Side-chain replacements in a nanobody against a stress-response A/B barrel protein

The target was a stress-response A/B barrel domain-containing protein from Micrococcales: MTLRHVVSWKLNGETREERDEQAARAIAAIEPLRESVPTVRALDVRRNELFDGDNFDVTLIADFDDAEGLAVYAGHSEHLPVVALMKQITAARAASDFTV

The starting binder was a nanobody of 120 residues: EVQLVESGGGLVQPGGSLTLSCAASGFTFSIYTMAWYRQAPGKKRELVAGVLNGGVTFYMDSVKGRFTISRDNAKNSVYLQMNSLRAEDTAVYYCAAGVLGRQYEYDIYWGQGTLVTVSS

Modelled complex:
């Protein structure tokens, strides 16, 4: 059983260039969690490429065995600085969790 | 106003047991994830254990089998039963809320901490 965690963020930078810089920081902070959090089975984080201004700016897709694995990820000490960063640079967040 | 108040810390010998409690107020407790973190001197604050709003528990490997987390939604309380304590469990223990509880919250609410010292 695979639990898929999908999160999209709208960044709060006022220009495209600012949001591109914010996205790069977010991706750089998130990608290492693939290796540092043992319950992560797969992790992909990407910058939105179409409809800038309308679409959310960055999307994470991560896979876990179950809700316990996701909970370990979300509370993991390596994840806490990422939460703090995302709070600083985002205007909105949306998440969906489902089995695949 | 969110408040998390820990209690139950103290001095205990290696191999001993201790129960920590956290009383919560100022938010809808039943929909939040509750967790315990700890911070030893000179170290980063680290996750110990948590419990989802649906009751699913999770533990870091260092405490699995020795610690048990539980919640009582009627009393707005979360507990950490600590057994087989070791010197390396010495730390200030913090109750935390909101890590997974709400989509719109990036903030983790923290208690003031309760000190656990495991020493001969």
């Amino acid at each position: 059983m695979t639990l898929r965690h999908v999160v999209s963020w709208k960044l709060n930078g006022e220009t495209r260039e600012e949001r591109d810089e914010q996205a790069a920081r977010a991706i750089a902070a998130i990608e290492p969690l693939r290796e540092s959090v043992p319950t992560v089975r797969a992790l992909d984080v990407r910058r939105n490429e179409l409809f800038d201004g309308d679409n959310f700016d960055v999307t994470l897709i991560a896979d876990f065995d179950d809700a316990e694995g996701l909970a370990v990820y979300a509370g993991h000490s390596e994840h806490l600085p990422v939460v703090a960063l995302m709070k600083q640079i985002t205007a909105a967040r949306a998440a969906s969790d489902f089995t695949v | 106003e969110v408040q998390l108040v820990e209690s139950g810390g103290g001095l205990v010998q290696p191999g001993g047991s201790l129960t920590l409690s956290c009383a919560a107020s100022g938010f809808t407790f039943s929909i939040y994830t509750m967790a315990w973190y700890r911070q030893a001197p000179g170290k980063k604050r680290e996750l110990v254990a948590g419990v989802l709003n649906g009751g699913v528990t999770f533990y870091m490997d260092s405490v699995k089998g020795r610690f048990t987390i539980s919640r009582d939604n009627a009393k707005n309380s979360v507990y950490l039963q600590m057994n087989s304590l070791r010197a390396e469990d010495t730390a200030v223990y913090y109750c935390a809320a909101g890590v997974l509880g709400r989509q719109y919250e990036y903030d983790i609410y923290w208690g003031q901490g309760t000190l656990v010292t495991v020493s001969s």

The site lay along a mostly helical stretch of the target, from Ala67 to Lys87, and extended onto a strand around Arg93. Small residues such as Ala71, Ala74 and Gly75 sat between the charged Glu68 and Lys87. The nanobody met this surface with its CDR2 and CDR3 loops and part of its framework. Residues are numbered sequentially along each chain, without an antibody numbering scheme.

All structures and binding outcomes here are predictions, with no affinity measurements behind them. Each mutant was made from, and compared with, the best design up to that point, called the parent.

The first mutant had leucine in place of Tyr106, a CDR3 residue that rested against the target's Lys87 and Arg93. Carrying this replacement, the binder was unchanged in predicted binding relative to the parent. Leu106 only grazed the target's Val83, which suggests that the ring's original contacts were dispensable here. Tyrosine was retained.

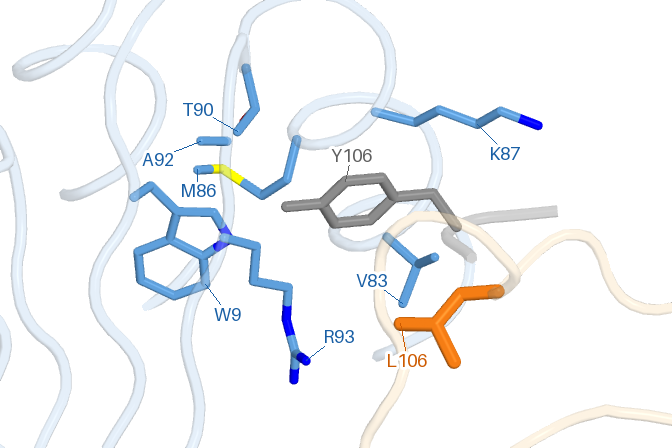
Leucine (orange) in place of Tyr106 (gray), with target residues including Val83, Lys87 and Arg93 in blue. In every panel, a dashed line is a polar contact in that particular model; the text goes by what most predictions agree on, which may be fewer bonds.

Next came asparagine in place of the same Tyr106, together with tyrosine in place of Ile108, which lightly touched the target's Leu80. With this pair, the binder was predicted to grip the target worse. No reliable bound structure emerged, so the loss could not be traced to either replacement, and both were dropped.

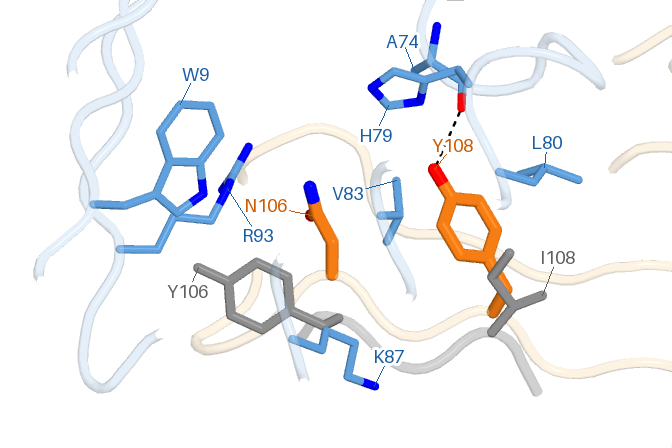
Asparagine in place of Tyr106 and tyrosine in place of Ile108, near the target's Leu80, Val83, Lys87 and Arg93.

In CDR2, serine went in place of Thr57, which just reached the target's Glu68. With serine, the modelled complex seemed about as tightly bound. The faint contact persisted, so threonine's extra methyl group probably contributed little. The parent stayed as it was.

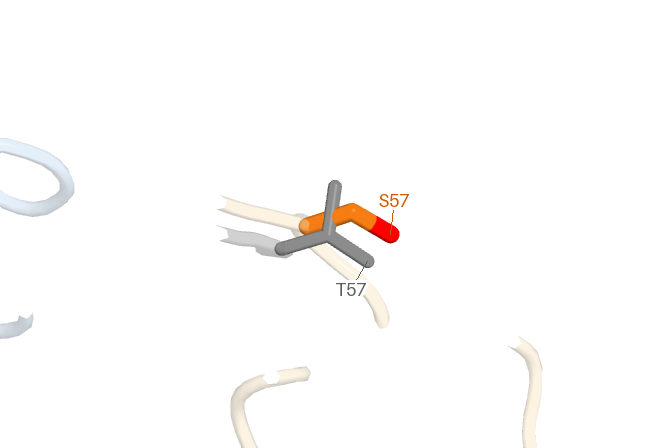
Serine in place of Thr57, with no target residue near enough to be drawn.

The neighbouring Phe58 laid its ring against the target's Glu68, Ala71 and Val72. The mutant with tryptophan in its place, set against the parent, was a weaker predicted binder and was discarded. Its position on the target was uncertain, but the larger indole ring may have fitted poorly against this part of the helix.

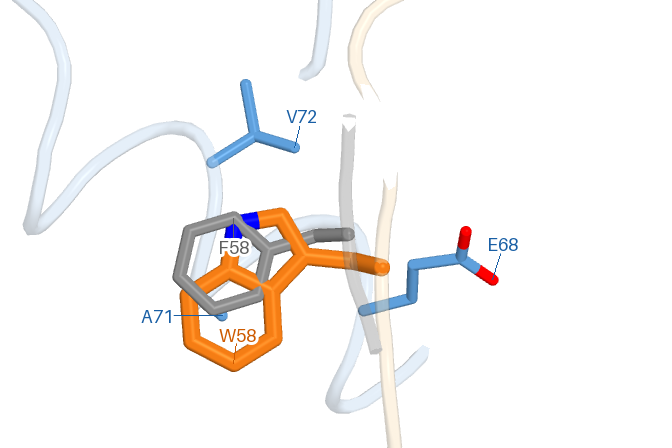
Tryptophan in place of Phe58, beside the target's Glu68, Ala71 and Val72.

Leucine in place of Phe58 was then combined with tyrosine in place of Val99, a CDR3 residue in contact with the target's Ala74. Carrying both, the binder was severely impaired in predicted binding. Its new contacts could not be established. Losing a flat ring at one position or adding bulk at the other could have been responsible, and neither replacement was kept.

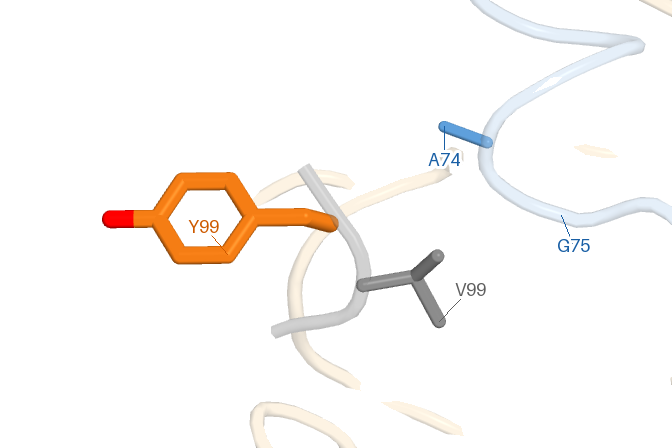
Tyrosine in place of Val99, overlaid on the parent's pose beside the target's Ala74 and Gly75.

Another mutant had only asparagine in place of Phe58, the ring facing the target's Ala71 and Val72. With asparagine, the binder was expected to grip far worse than the parent, and it could not be placed with confidence. A short polar amide is probably a poor cover for these nonpolar side chains. Phenylalanine stayed.

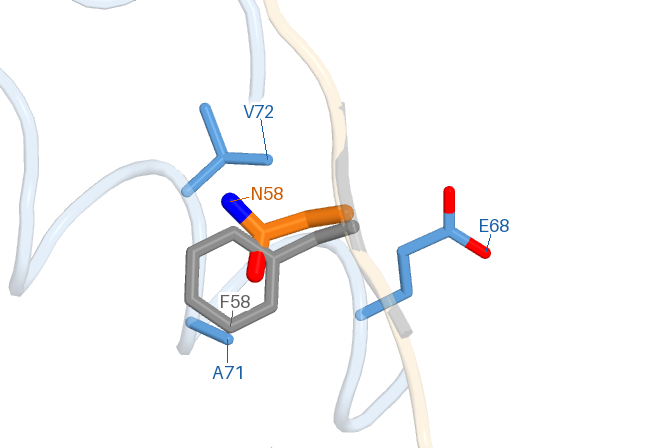
Asparagine in place of Phe58, overlaid on the parent's pose beside the target's Glu68, Ala71 and Val72.

Back in CDR3, methionine went in place of Asp107, which lay against the target's Lys87 and formed a salt bridge with it. With methionine, the modelled complex seemed much more loosely bound, and aspartate was retained. There was no dependable structure to inspect, but a neutral side chain cannot pair with lysine's positive charge, making the lost salt bridge a likely cause.

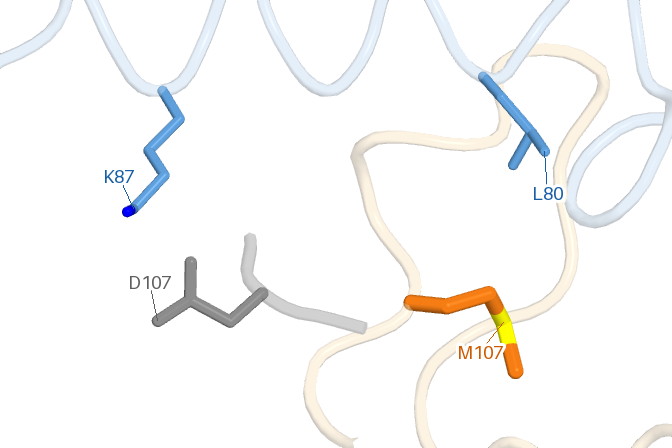
Methionine in place of Asp107, overlaid on the parent's pose near the target's Leu80 and Lys87.

The binder's Tyr104 made only glancing contact with the target's Arg93. The mutant with glutamate in its place was computed to be about equivalent to the parent and was not adopted. Despite its complementary charge, Glu104 found no lasting partner on the target. Elsewhere, a backbone hydrogen bond between the binder's Arg45 and the target's Ser77 disappeared.

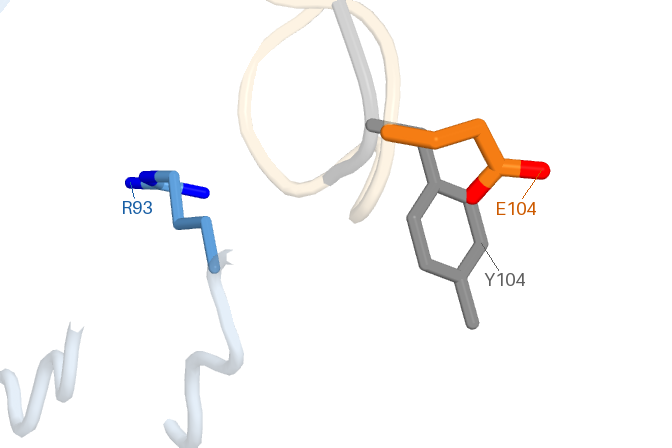
Glutamate in place of Tyr104, near the target's Arg93.

Valine in place of Phe58 and threonine in place of Val99 together altered the contacts around the target's Ala71 and Ala74. Carrying these replacements, the binder was greatly impaired in computed binding, and the pair was dropped. How it would sit was unclear. Valine may have been too short to stand in for the ring, though threonine's added polarity could also have mattered.

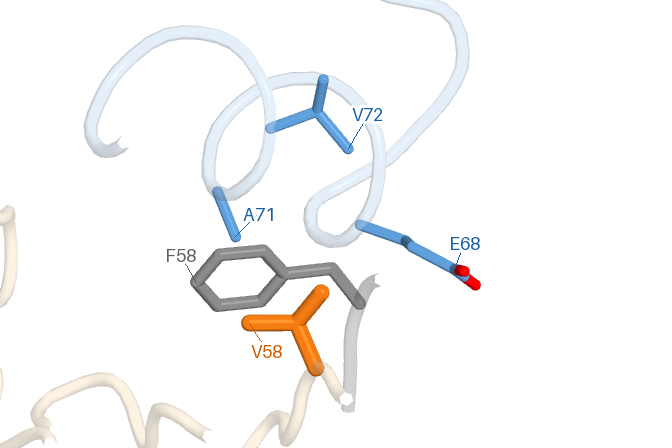
Valine in place of Phe58, beside the target's Glu68, Ala71 and Val72.

The next mutant had alanine in place of Val99, which touched the target's Ala74, and isoleucine in place of Gln103, which skimmed its Arg93 and Ala95. With both, the binder was predicted to grip about the same, so neither was kept. Ala99 made no persistent contact, and Ile103 only brushed Arg93. The binder's Glu46 gained a backbone hydrogen bond to the target's Ser77, and its Met60 met the target's His76, perhaps offsetting the lost packing.

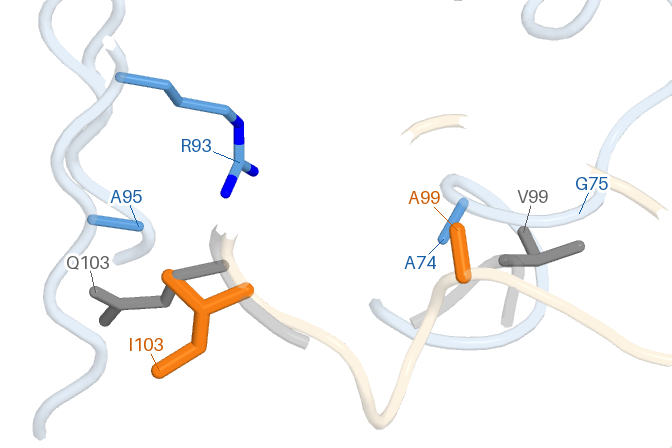
Alanine in place of Val99 and isoleucine in place of Gln103, with the target's Ala74, Gly75, Arg93 and Ala95.

Glycine then went in place of Arg102, a CDR3 residue with no stable hold on the target. With glycine, the modelled complex seemed more tightly bound, and this mutant became the parent. Gly102 formed a backbone hydrogen bond with the target's Arg93. Glycine's flexibility may have let the loop approach the strand, and removing a positive charge near another arginine may also have helped.

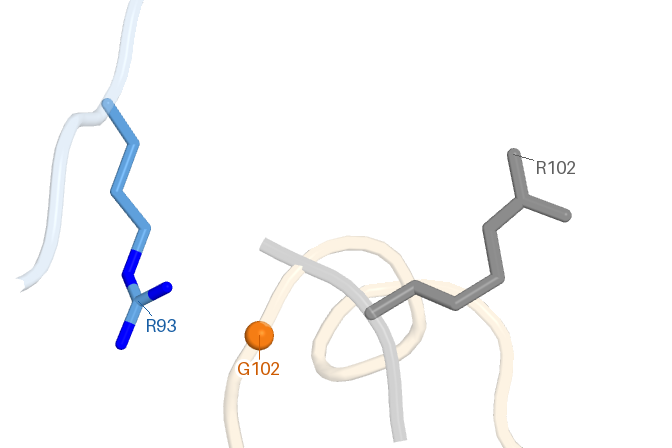
Glycine in place of Arg102, near the target's Arg93.

On this parent, isoleucine went in place of Phe58, still against the target's Glu68, Ala71 and Val72, and phenylalanine in place of Val99, now only grazing its Ala74 and Gly75. This mutant was a far weaker predicted binder and was set aside. It yielded no trustworthy pose, and although the result fitted a preference for phenylalanine at position 58, the added bulk at 99 may have contributed.

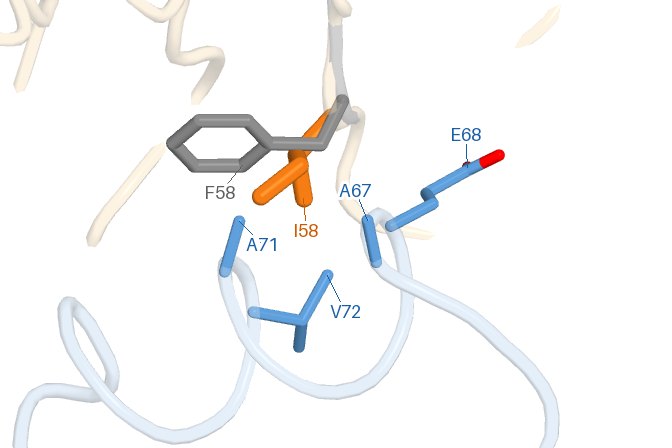
Isoleucine in place of Phe58, overlaid on the parent's pose beside the target's Ala67, Glu68, Ala71 and Val72.

Phenylalanine was next tried in place of Ile108, which had marginal contact with the target's Leu80. Carrying it, the binder was essentially unchanged in predicted binding. The ring did settle against Leu80, but that closer contact brought no clear benefit, and the parent kept isoleucine.

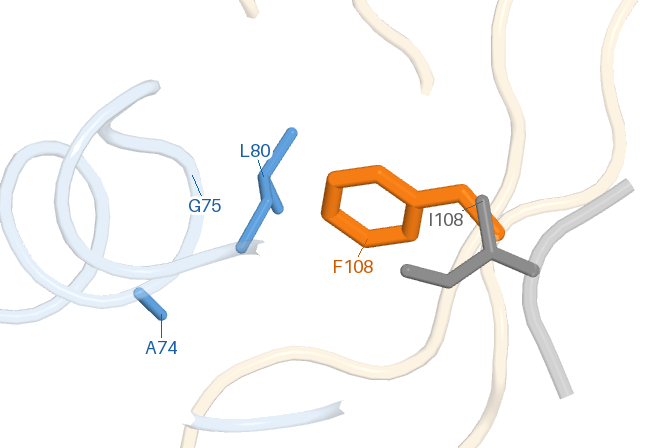
Phenylalanine in place of Ile108, near the target's Ala74, Gly75 and Leu80.

Near the start of CDR3, tyrosine went in place of Gly98, which had no consistent target contact. With tyrosine, the binder was predicted to grip better, and it became the parent. The ring lay over the target's Ala74 and Gly75, and Tyr98 hydrogen-bonded to the backbone of Ala71. Such small residues leave a helix backbone accessible, which probably suited a flat ring tipped with a hydroxyl.

The wider interface shifted too. The binder's Leu52, Met60 and Tyr106 gained contacts with the target's Ala67, Val72 and His79, respectively. Its Tyr37 and Leu47 lost their packing against the target's Leu80 and Gly75, and its Lys64 lost a salt bridge to Glu68.

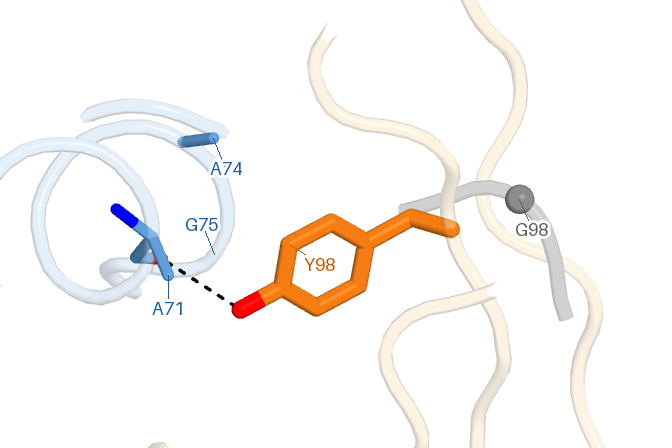
Tyrosine in place of Gly98, beside the target's Ala71, Ala74 and Gly75.

Proline in place of Gly102, the backbone partner of the target's Arg93, was paired with aspartate in place of Gln103, which brushed the same arginine. With these replacements, the modelled complex seemed more loosely bound, and both were dropped. Pro102 leaned on the target's Ala95 but lost the hydrogen bond, while Asp103 remained in only faint contact with Arg93. Proline's rigid backbone and missing amide hydrogen offer a plausible explanation, although it was not tested alone.

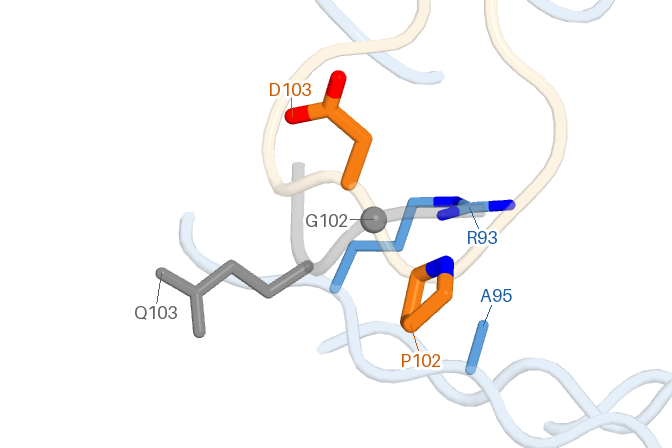
Proline in place of Gly102 and aspartate in place of Gln103, near the target's Arg93 and Ala95.

Another pairing put serine in place of Tyr104, which skimmed the target's Arg93, and phenylalanine in place of Ile108, which by now rested on its Leu80. This mutant, set against the parent, was a stronger predicted binder, and both replacements were carried forward. Ser104 made a backbone hydrogen bond with Arg93, and Phe108 covered the target's Gly75 as well as Leu80. The binder's Gln103 gained its own backbone bond to Arg93 and contact with Ala94, while its Leu100 reached the target's Leu70. The loop may have seated more closely along the strand. Phe108 alone had been neutral, but on an earlier parent, so the credit could not be assigned to either replacement.

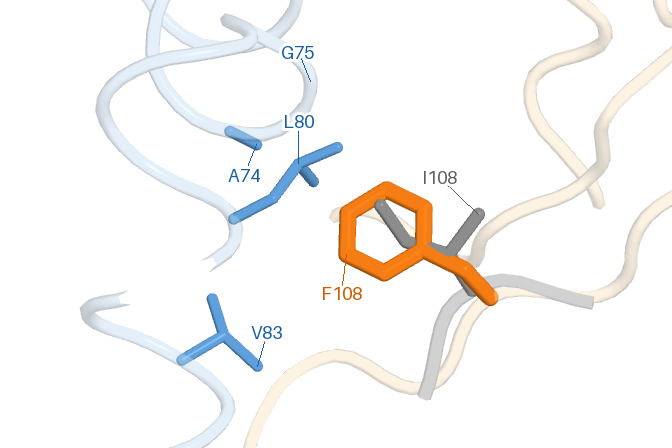
Phenylalanine in place of Ile108, with the target's Ala74, Gly75, Leu80 and Val83.

Phenylalanine then went in place of Tyr98, removing the hydroxyl that faced the target's Ala71, and aspartate in place of Phe108, which covered its Gly75 and Leu80. Carrying both, the binder was heavily impaired in predicted binding, and the parent stood. Phe98 lacked the hydrogen bond and hardly reached Gly75, while Asp108 merely grazed the target's Lys87. The binder's Leu52 came away from the target's Ala67 and Glu68, and its Leu47 shifted from Val72 to Gly75. Both the missing hydroxyl and a charge introduced at a nonpolar patch could have contributed.

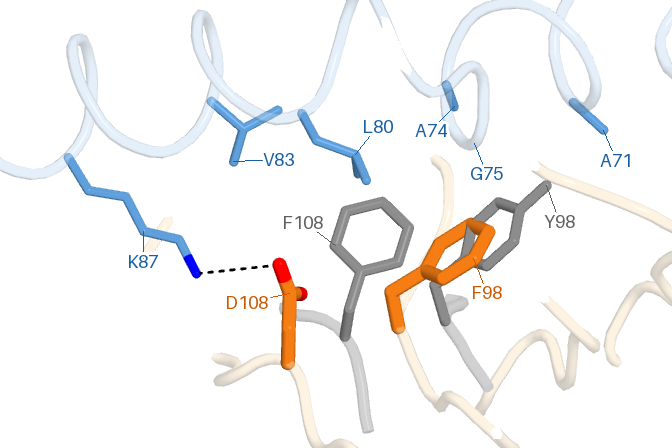
Phenylalanine in place of Tyr98 and aspartate in place of Phe108, near the target's Ala71, Gly75, Leu80 and Lys87.

The best design overall carried Tyr98, Gly102, Ser104 and Phe108. It was predicted to bind far better than the starting nanobody, with a confidently modelled interface.

Its sequence was: EVQLVESGGGLVQPGGSLTLSCAASGFTFSIYTMAWYRQAPGKKRELVAGVLNGGVTFYMDSVKGRFTISRDNAKNSVYLQMNSLRAEDTAVYYCAAYVLGGQSEYDFYWGQGTLVTVSS

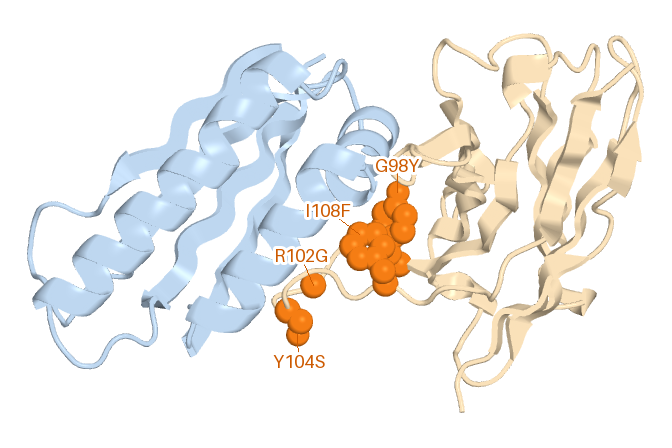
The final complex, with the target in pale blue, the binder in pale orange and side chains that differ from the start as orange spheres.

Along the target's helices, the predictions favored aromatic rings on shallow, largely nonpolar patches: the binder's Phe58 against Glu68, Ala71 and Val72, its Tyr98 over Ala74 and Gly75 with a bond to the Ala71 backbone, and its Phe108 against Gly75 and Leu80. At the strand, they favored small residues at binder positions 102 and 104, in a stretch that made backbone hydrogen bonds with Arg93. Opposite charges completed the final model, with the binder's Asp107 paired to the target's Lys87, Glu105 to Arg93 and Lys44 to Glu78, though of these only Asp107 was tested.

The clearest things to avoid, by these predictions, were replacing Phe58 with a larger ring or a small polar group, and giving up the acid at 107. Aliphatic residues at 58, proline at 102, phenylalanine at 98 and aspartate at 108 were also suspect, although each fared poorly only alongside a second replacement.